User: An aspartate stands out among the alanines and glycine of a helix in the target, S-adenosylmethionine decarboxylase from Myxococcales. How does this nanobody meet that surface?

Target: MECDGPSLRDRARVEAFIDTVMGALSLRAAAPRMVHVFPGHAGVTALELLTESHLAIHTFPEHGALTLNLYCCKRRPSFDWAVALREAFGAKRVVVRELRREVEGPRP

Starting nanobody: QVQLQESGGGLVQAGGSLRLSCAASERLAKLFAIGWFRQAPGREREFLAQIFFAFNITYYAESVKDRTTISRDNAKNTVYLEMNNLNADDTGIYFCAAQRRSPNRGGYLDDYWGQGTQVTVSS

Backbone model:
């Protein structure tokens, strides 16, 4: 995935995106969000423990890339990850992979 | 404090379309999201669509996503709901609601509701 580099170093923007995803998909936090900004390129890692799953995001500003993993139990919302990531981070290419056994949600 | 005013309801023929407006008392960019809901007589309030203002991201209930569009006009501080191919089951009171804070900013969602606008679909 190729994104705007400065947005990938923006912790507040990464957190706002997580909030938006949680709002849209009705995800509930089970614990406080863990966020770490790594020295050097200022990559952001955020981990959200959810009541039935988790969400993890990591940005790589030096490569203009972002990875996100989300496990959803149900409700196949037609959430358009490509559009959402473009709006939030300027993503030009988004790959979404869905695992069908134990995890029933889209992944970027 | 956010005040919301719905408009655009009324009587609509089956197969027709509706376009509802939700005017907010402050700039949309200061809100987290606005959503549309409806309530038929004797039933629970049902989510229809939601728009998030940080990134202009939209989300739709699966049951209506193929005929529903939510949009905004920042200059008018207004969010719109358009729905096509209406039927009798779409009859009810339509509400907009605003969420000022994100889910993680204090542990509670703040909901501000409009008064609702009646939509009646005749066959």
């Amino acid at each position: 995935m190729e994104c705007d580099g400065p947005s990938l170093r923006d912790r507040a923007r990464v957190e706002a995106f997580i909030d938006t995803v949680m709002g849209a998909l009705s995800l509930r936090a089970a614990a406080p969000r863990m966020v770490h900004v790594f020295p050097g390129h200022a990559g952001v890692t955020a981990l959200e423990l959810l009541t039935e799953s988790h969400l993890a995001i990591h940005t790589f500003p030096e490569h203009g890339a972002l990875t996100l993993n989300l496990y959803c139990c149900k409700r196949r919302p037609s959430f358009d990850w490509a559009v959402a990531l473009r709006e939030a981070f300027g993503a030009k290419r988004v790959v979404v992979r869905e695992l069908r056994r134990e995890v029933e949600g889209p992944r970027p | 404090q956010v005040q919301l005013q719905e408009s655009g309801g009324g009587l609509v023929q089956a197969g027709g379309s509706l376009r509802l407006s939700c005017a907010a008392s402050e700039r949309l960019a200061k809100l987290f999201a606005i959503g549309w809901f409806r309530q038929a007589p004797g039933r629970e309030r049902e989510f229809l669509a939601q728009i998030f203002f940080a990134f202009n991201i939209t989300y739709y209930a699966e049951s209506v996503k193929d005929r529903t569009t939510i949009s905004r006009d920042n200059a008018k501080n207004t969010v719109y709901l358009e729905m096509n191919n209406l039927n009798a089951d779409d009859t009810g009171i339509y509400f907009c609601a605003a969420q000022r804070r994100s889910p993680n900013r204090g542990g509670y969602l703040d909901d501000y509701w409009g008064q609702g606008t009646q939509v009646t679909v005749s066959s």

Reply: With each chain numbered sequentially, that aspartate is D19, touched by binder F32 in CDR1 and S102 in CDR3. Binder F52, F55, I57 and Y59 in CDR2 cover the adjoining surface. All structures and outcomes here are computed, so read each binding effect as a prediction rather than a measurement. Each design is compared with its parent, the best so far.

User: Binder F32 touches target D19 and T20, and F52 covers target T20, G23 and A24. Following F32E/F52T, how does binding compare with the parent's?

Reply: It is predicted to be far worse, with no reliable placement on the target. Lost aromatic packing or a negative charge near D19 could be responsible.

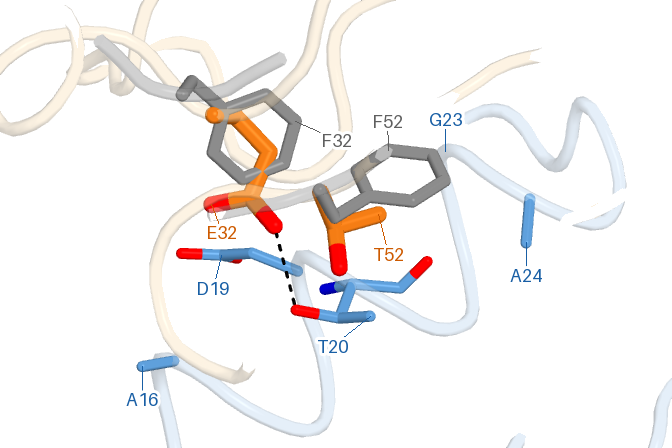
F32E/F52T is shown with old side chains gray, new ones orange, and target A16, D19, T20, G23 and A24 blue. Throughout, dashed lines are the polar contacts of just the one model drawn; only those that persist from model to model count as bonds in the text.

User: Binder F55 lies against the target's helical residues R13, A16, F17, E87 and A88. Does F55L impair binding?

Reply: No, it improves predicted binding, and this design becomes the parent. Leucine keeps those contacts except E87, while binder F32 loses target T20. A smaller hydrophobic side chain may fit more comfortably here.

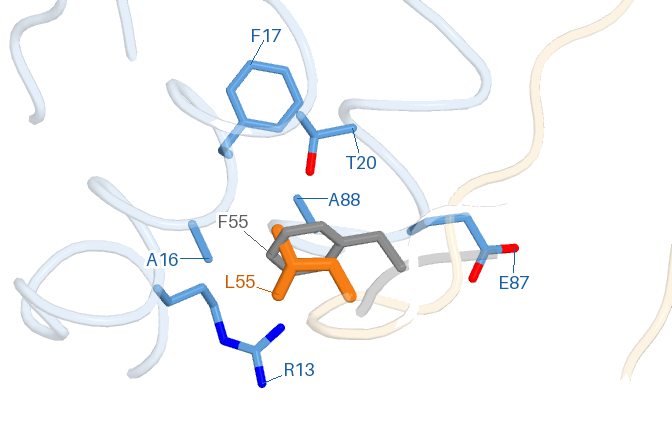
F55L is shown with target R13, A16, F17, T20, E87 and A88.

User: Binder L55 touches target R13, A16, F17 and A88, while N104 in CDR3 grazes target D19, M22, A29, R33 and E48. Is binding increased, decreased or unchanged by L55F/N104D?

Reply: Decreased, in the prediction. F55 regains target E87, binder F32 and Y59 regain target T20 and P77 respectively, and D104 only brushes target A29. Either replacement could contribute to the decline.

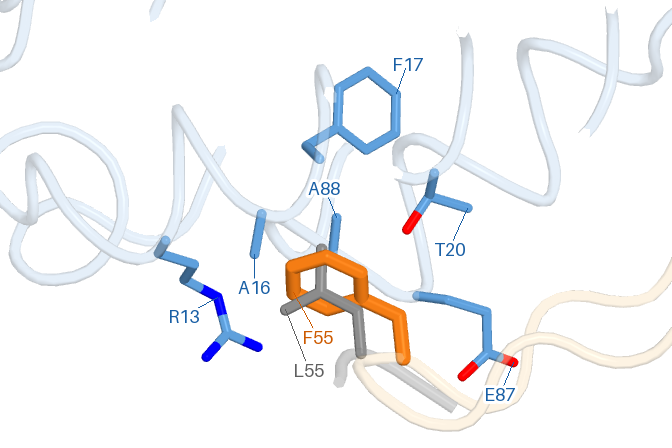
L55F is shown with target R13, A16, F17, T20, E87 and A88.

User: Does N104D alone, replacing that lightly engaged asparagine, weaken or strengthen the grip?

Reply: It greatly weakens the predicted grip, leaving no dependable pose. Target D19 and E48 may repel the added carboxylate. The contacts do not explain why the loss is milder alongside L55F.

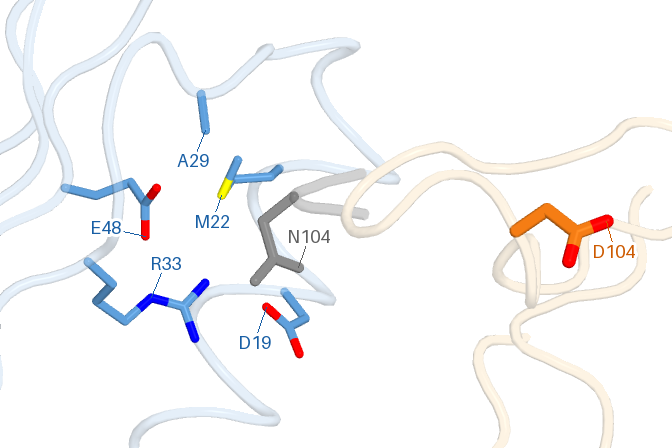
N104D is overlaid on the parent's pose with target D19, M22, A29, R33 and E48.

User: Binder L55 occupies its helical patch, while Y59 touches target A24 and F79 and hydrogen-bonds to the target's S78 backbone. How does L55W/Y59F compare with the parent?

Reply: It is predicted to bind far worse, and its position is uncertain. Tryptophan may crowd the patch, and phenylalanine lacks the hydroxyl for that hydrogen bond, but their effects cannot be separated.

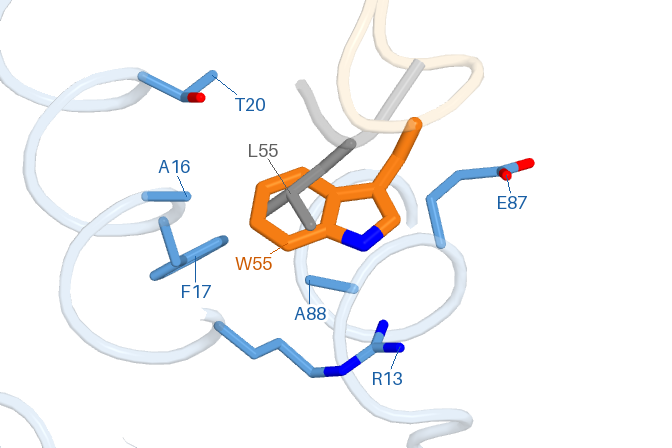
L55W is shown with target R13, A16, F17, T20, E87 and A88.

User: Binder F52 rests on target T20, G23 and A24. Does F52Y impair binding?

Reply: Yes, predicted binding is severely impaired, and no clear arrangement emerges. These small helical residues probably let a ring lie close, where an added hydroxyl could be costly to accommodate.

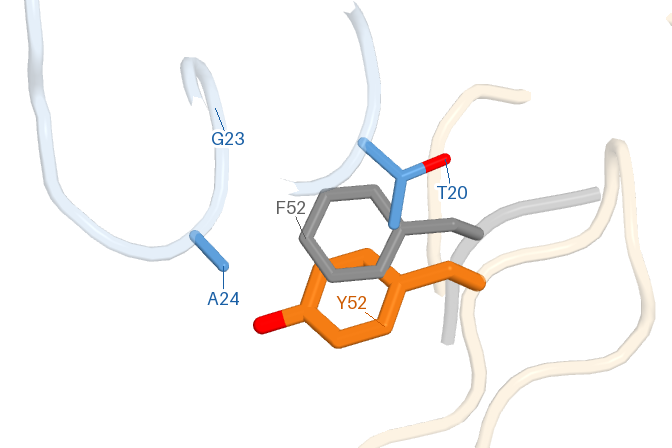
F52Y is shown with target T20, G23 and A24.

User: Binder G106 in CDR3 has no lasting target contact. How would you classify the effect of G106W on binding?

Reply: As a large predicted decrease, without a trustworthy pose. Contacts do not explain it, though the loop may need glycine's flexibility or small size.

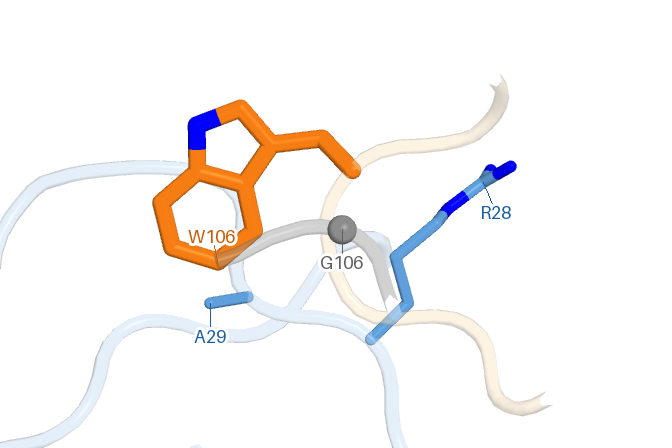
G106W is shown with target R28 and A29.

User: Does F52V, removing the binder's ring from target T20, G23 and A24, weaken or strengthen the grip?

Reply: It sharply weakens the modelled grip, and the placement is unresolved. Valine is hydrophobic but probably too short to cover this surface. Together with tyrosine and the earlier threonine, it suggests a preference for a broad, nonpolar ring.

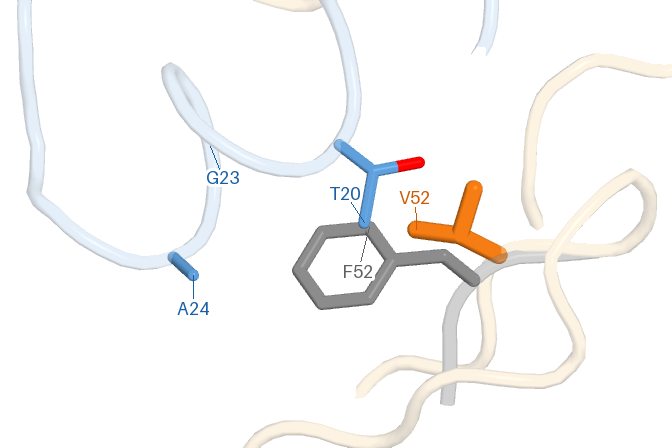
F52V is shown with target T20, G23 and A24.

User: Binder F32 touches target D19, and I57 sits against target F17, T20 and A84. Following F32K/I57M, how does binding compare?

Reply: It is computed to be far worse, with no settled pose. Lysine could in principle pair with D19 but sacrifices the ring, while flexible methionine may fit less snugly than branched isoleucine. Either could be responsible.

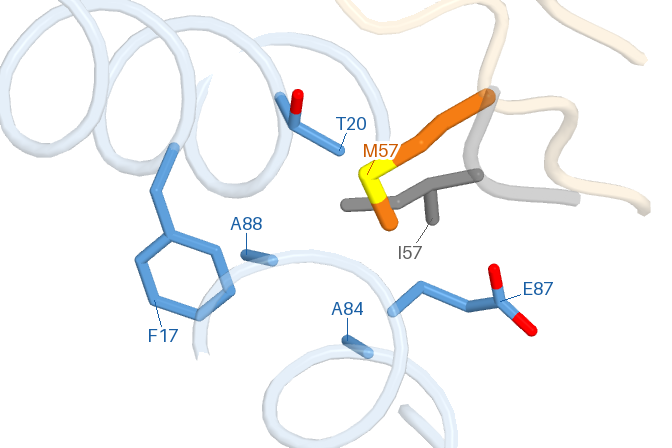
I57M is shown with target F17, T20, A84, E87 and A88.

User: Binder P103 in CDR3 leans against target M22. Does P103K impair binding?

Reply: Yes, heavily in the prediction, and the binder cannot be placed reliably. Lysine puts a charge by a nonpolar contact and removes proline's backbone constraint, which may shape the loop.

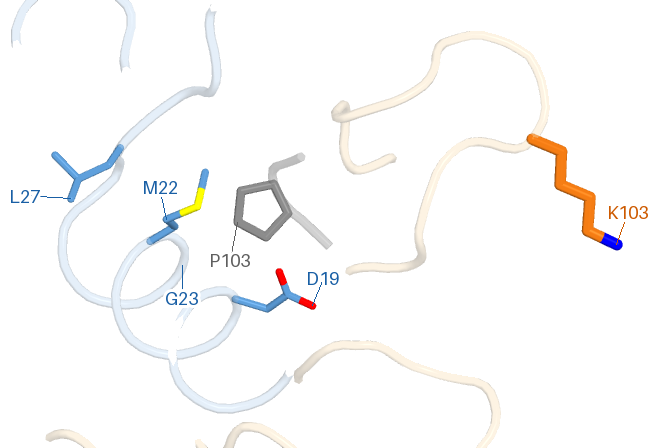
P103K is overlaid on the parent's pose with target D19, M22, G23 and L27.

User: At that same contact with target M22, is binding increased, decreased or unchanged by P103Q?

Reply: Predicted binding is greatly decreased, again without a clear pose. Glutamine is neutral, so charge alone seems unlikely to explain this position's sensitivity.

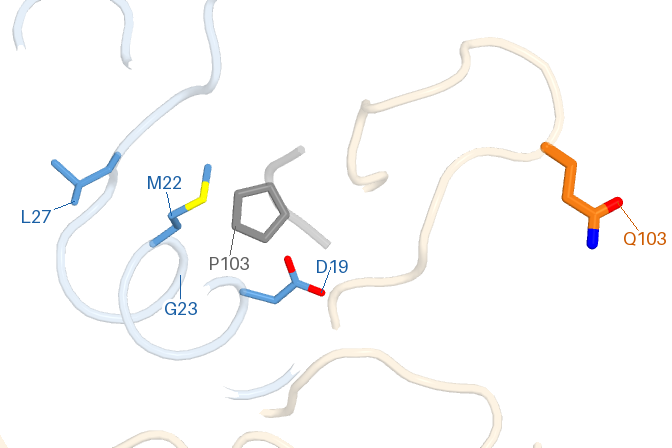
P103Q is overlaid on the parent's pose with target D19, M22, G23 and L27.

User: Binder F52 covers target T20, G23 and A24, and Y108 in CDR3 touches target R28. Does F52Y/Y108W weaken or strengthen the grip?

Reply: It greatly weakens the predicted grip. Both rings keep those contacts, and Y52 adds a hydrogen bond to the target's A24 backbone. Given its result alone, F52Y is the likely liability: a new hydrogen bond may not repay the cost of stripping water from a hydroxyl.

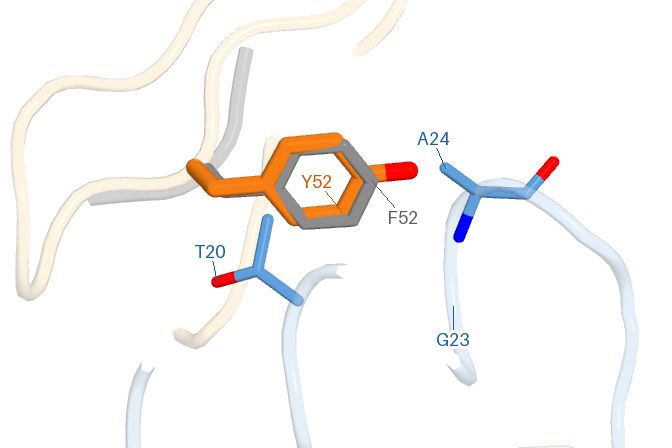
F52Y is shown with target T20, G23 and A24.

User: With Y108W alone, changing the ring against target R28, how does binding compare with the parent's?

Reply: It is predicted to be comparable. Tryptophan keeps R28 and also reaches target S26, apparently to little benefit. The parent retains Y108.

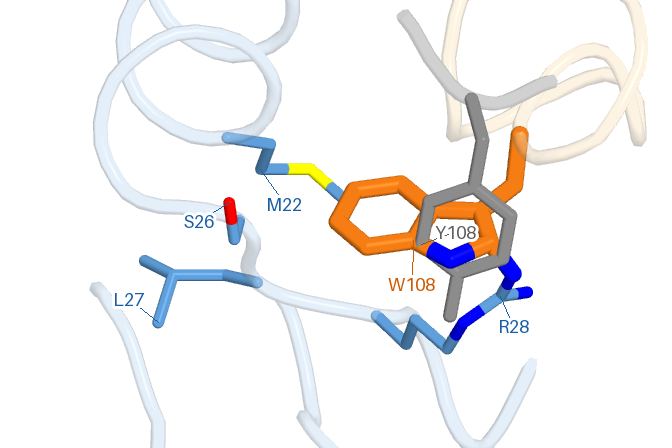
Y108W is shown with target M22, S26, L27 and R28.

User: Does P103V, replacing the binder's proline against target M22, impair binding?

Reply: Yes, predicted binding falls steeply, and the pose is uncertain. Since nonpolar valine fares like lysine and glutamine, proline's shape and backbone constraint probably matter more than hydrophobicity alone.

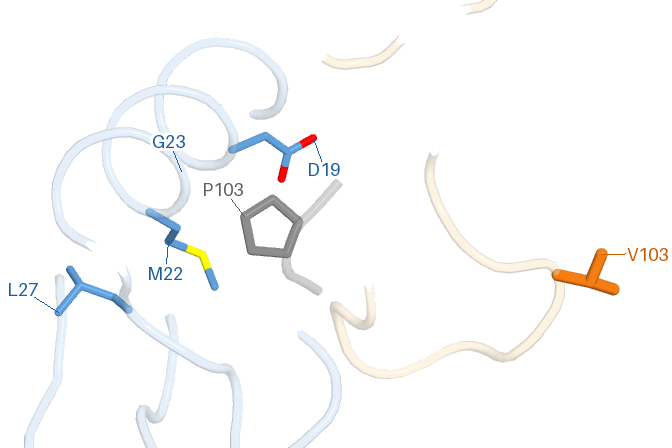
P103V is overlaid on the parent's pose with target D19, M22, G23 and L27.

User: In CDR3, binder S102 touches target D19, while R105 has no consistent partner. How would you classify the effect of S102R/R105Y on binding?

Reply: As a predicted increase, so both join L55 in the new parent. R102 keeps the D19 contact and adds a salt bridge to it, despite sitting near the target's positive R33. Y105 lies along target loop residues A29, A30, A31 and P32, and binder P103 now also touches D19. Charge pairing and added packing could both help, but neither replacement is isolated.

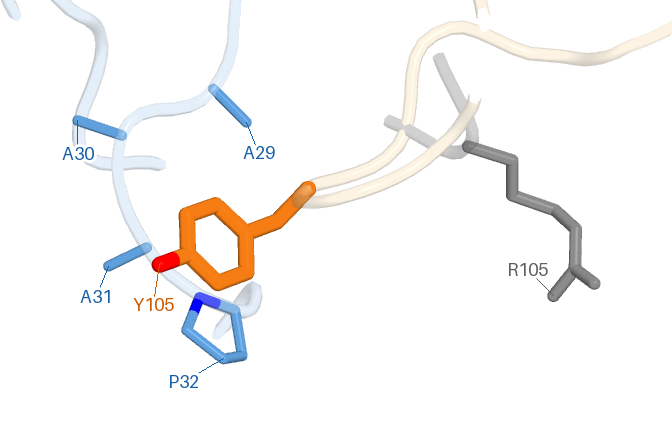
R105Y is shown with target A29, A30, A31 and P32, the old binder overlaid on the new pose.

User: Binder F32 now touches target D19 and G23, and I57 meets target F17, T20 and A84. Does F32Y/I57A weaken or strengthen the grip?

Reply: The expected grip is much weaker, with no dependable placement. Alanine may leave a hydrophobic gap, and tyrosine's hydroxyl may fit poorly against the helix.

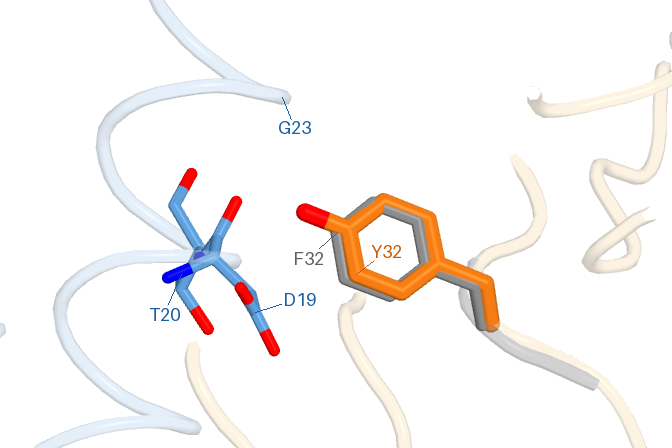
F32Y is overlaid on the parent's pose with target D19, T20 and G23.

User: Binder I57 meets target F17, T20 and A84, and Y105 covers target A29 through P32. Following I57M/Y105S, how does binding compare?

Reply: It is predicted to be far worse, and the arrangement is unresolved. Serine probably cannot cover the loop as tyrosine does. Methionine again appears only alongside another replacement, so its own cost is unknown.

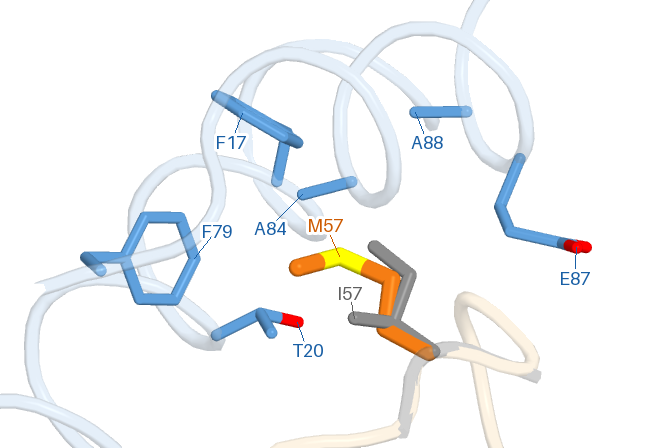
I57M is overlaid on the parent's pose with target F17, T20, F79, A84, E87 and A88.

User: Binder F32 contacts target D19 and G23, while N56 in CDR2 just brushes target E87. Does F32Y/N56I impair binding?

Reply: Yes, modelled binding is badly impaired, without a reliable pose. Suspicion falls on F32Y again, but placing nonpolar isoleucine beside charged E87 could also hurt.

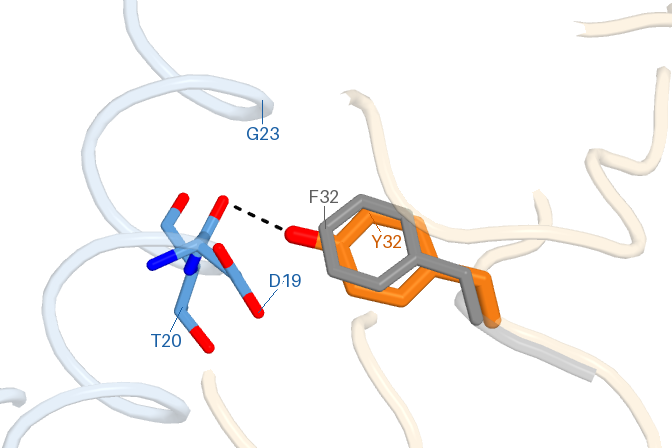
F32Y is shown with target D19, T20 and G23.

User: Binder Y59 touches target A24 and F79 and hydrogen-bonds to the S78 backbone, while binder R102 pairs with target D19. Is binding increased, decreased or unchanged by Y59S/R102Q?

Reply: Greatly decreased, by prediction. Neither new residue holds a steady contact, and binder P103 loses target D19 and M22. Removing both the ring and the charge probably loosens CDR2 and CDR3 together.

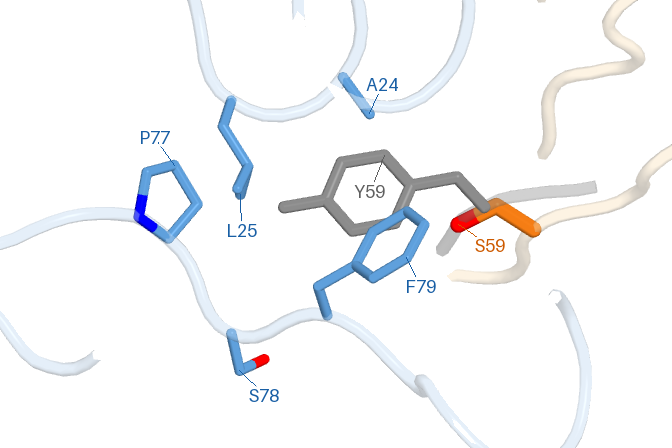
Y59S is shown with target A24, L25, P77, S78 and F79.

User: Which design is best overall?

Reply: The one carrying F55L/S102R/R105Y, predicted to bind far better than the start. Its confidently modelled interface also includes a hydrogen bond from binder framework residue E62 to target S78.

Final nanobody: QVQLQESGGGLVQAGGSLRLSCAASERLAKLFAIGWFRQAPGREREFLAQIFFALNITYYAESVKDRTTISRDNAKNTVYLEMNNLNADDTGIYFCAAQRRRPNYGGYLDDYWGQGTQVTVSS

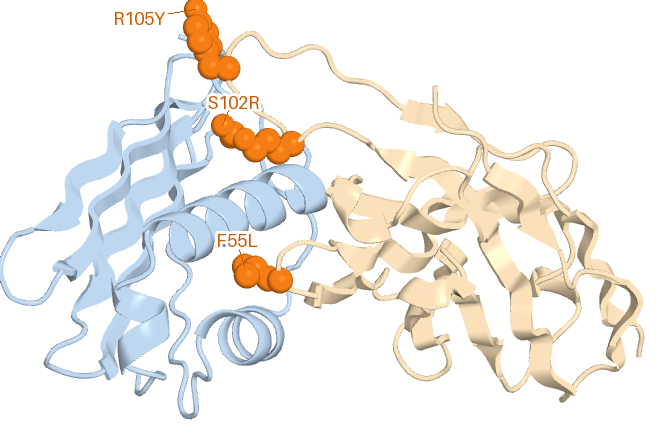
The final complex shows the target in pale blue and the binder in pale orange, with side chains that differ from the start as orange spheres.

User: What does this target want from a binder?

Reply: The predictions favor closely fitted hydrophobic side chains on the target's helices: phenylalanine at binder position 52 over target T20, G23 and A24, and leucine at 55 by target F17 and A88. They also support keeping binder F32, I57 and the hydrogen-bonding Y59, though that evidence comes only from paired replacements.

In CDR3, they favor an arginine at 102 facing target D19 together with a tyrosine at 105 along the alanine-rich loop. Proline at 103 and glycine at 106 may preserve the binder loop's shape, while 108 accepts tyrosine or tryptophan. They disfavor shrinking binder F52 or giving it a hydroxyl, replacing P103, putting aspartate at 104, and putting bulky tryptophan at 106.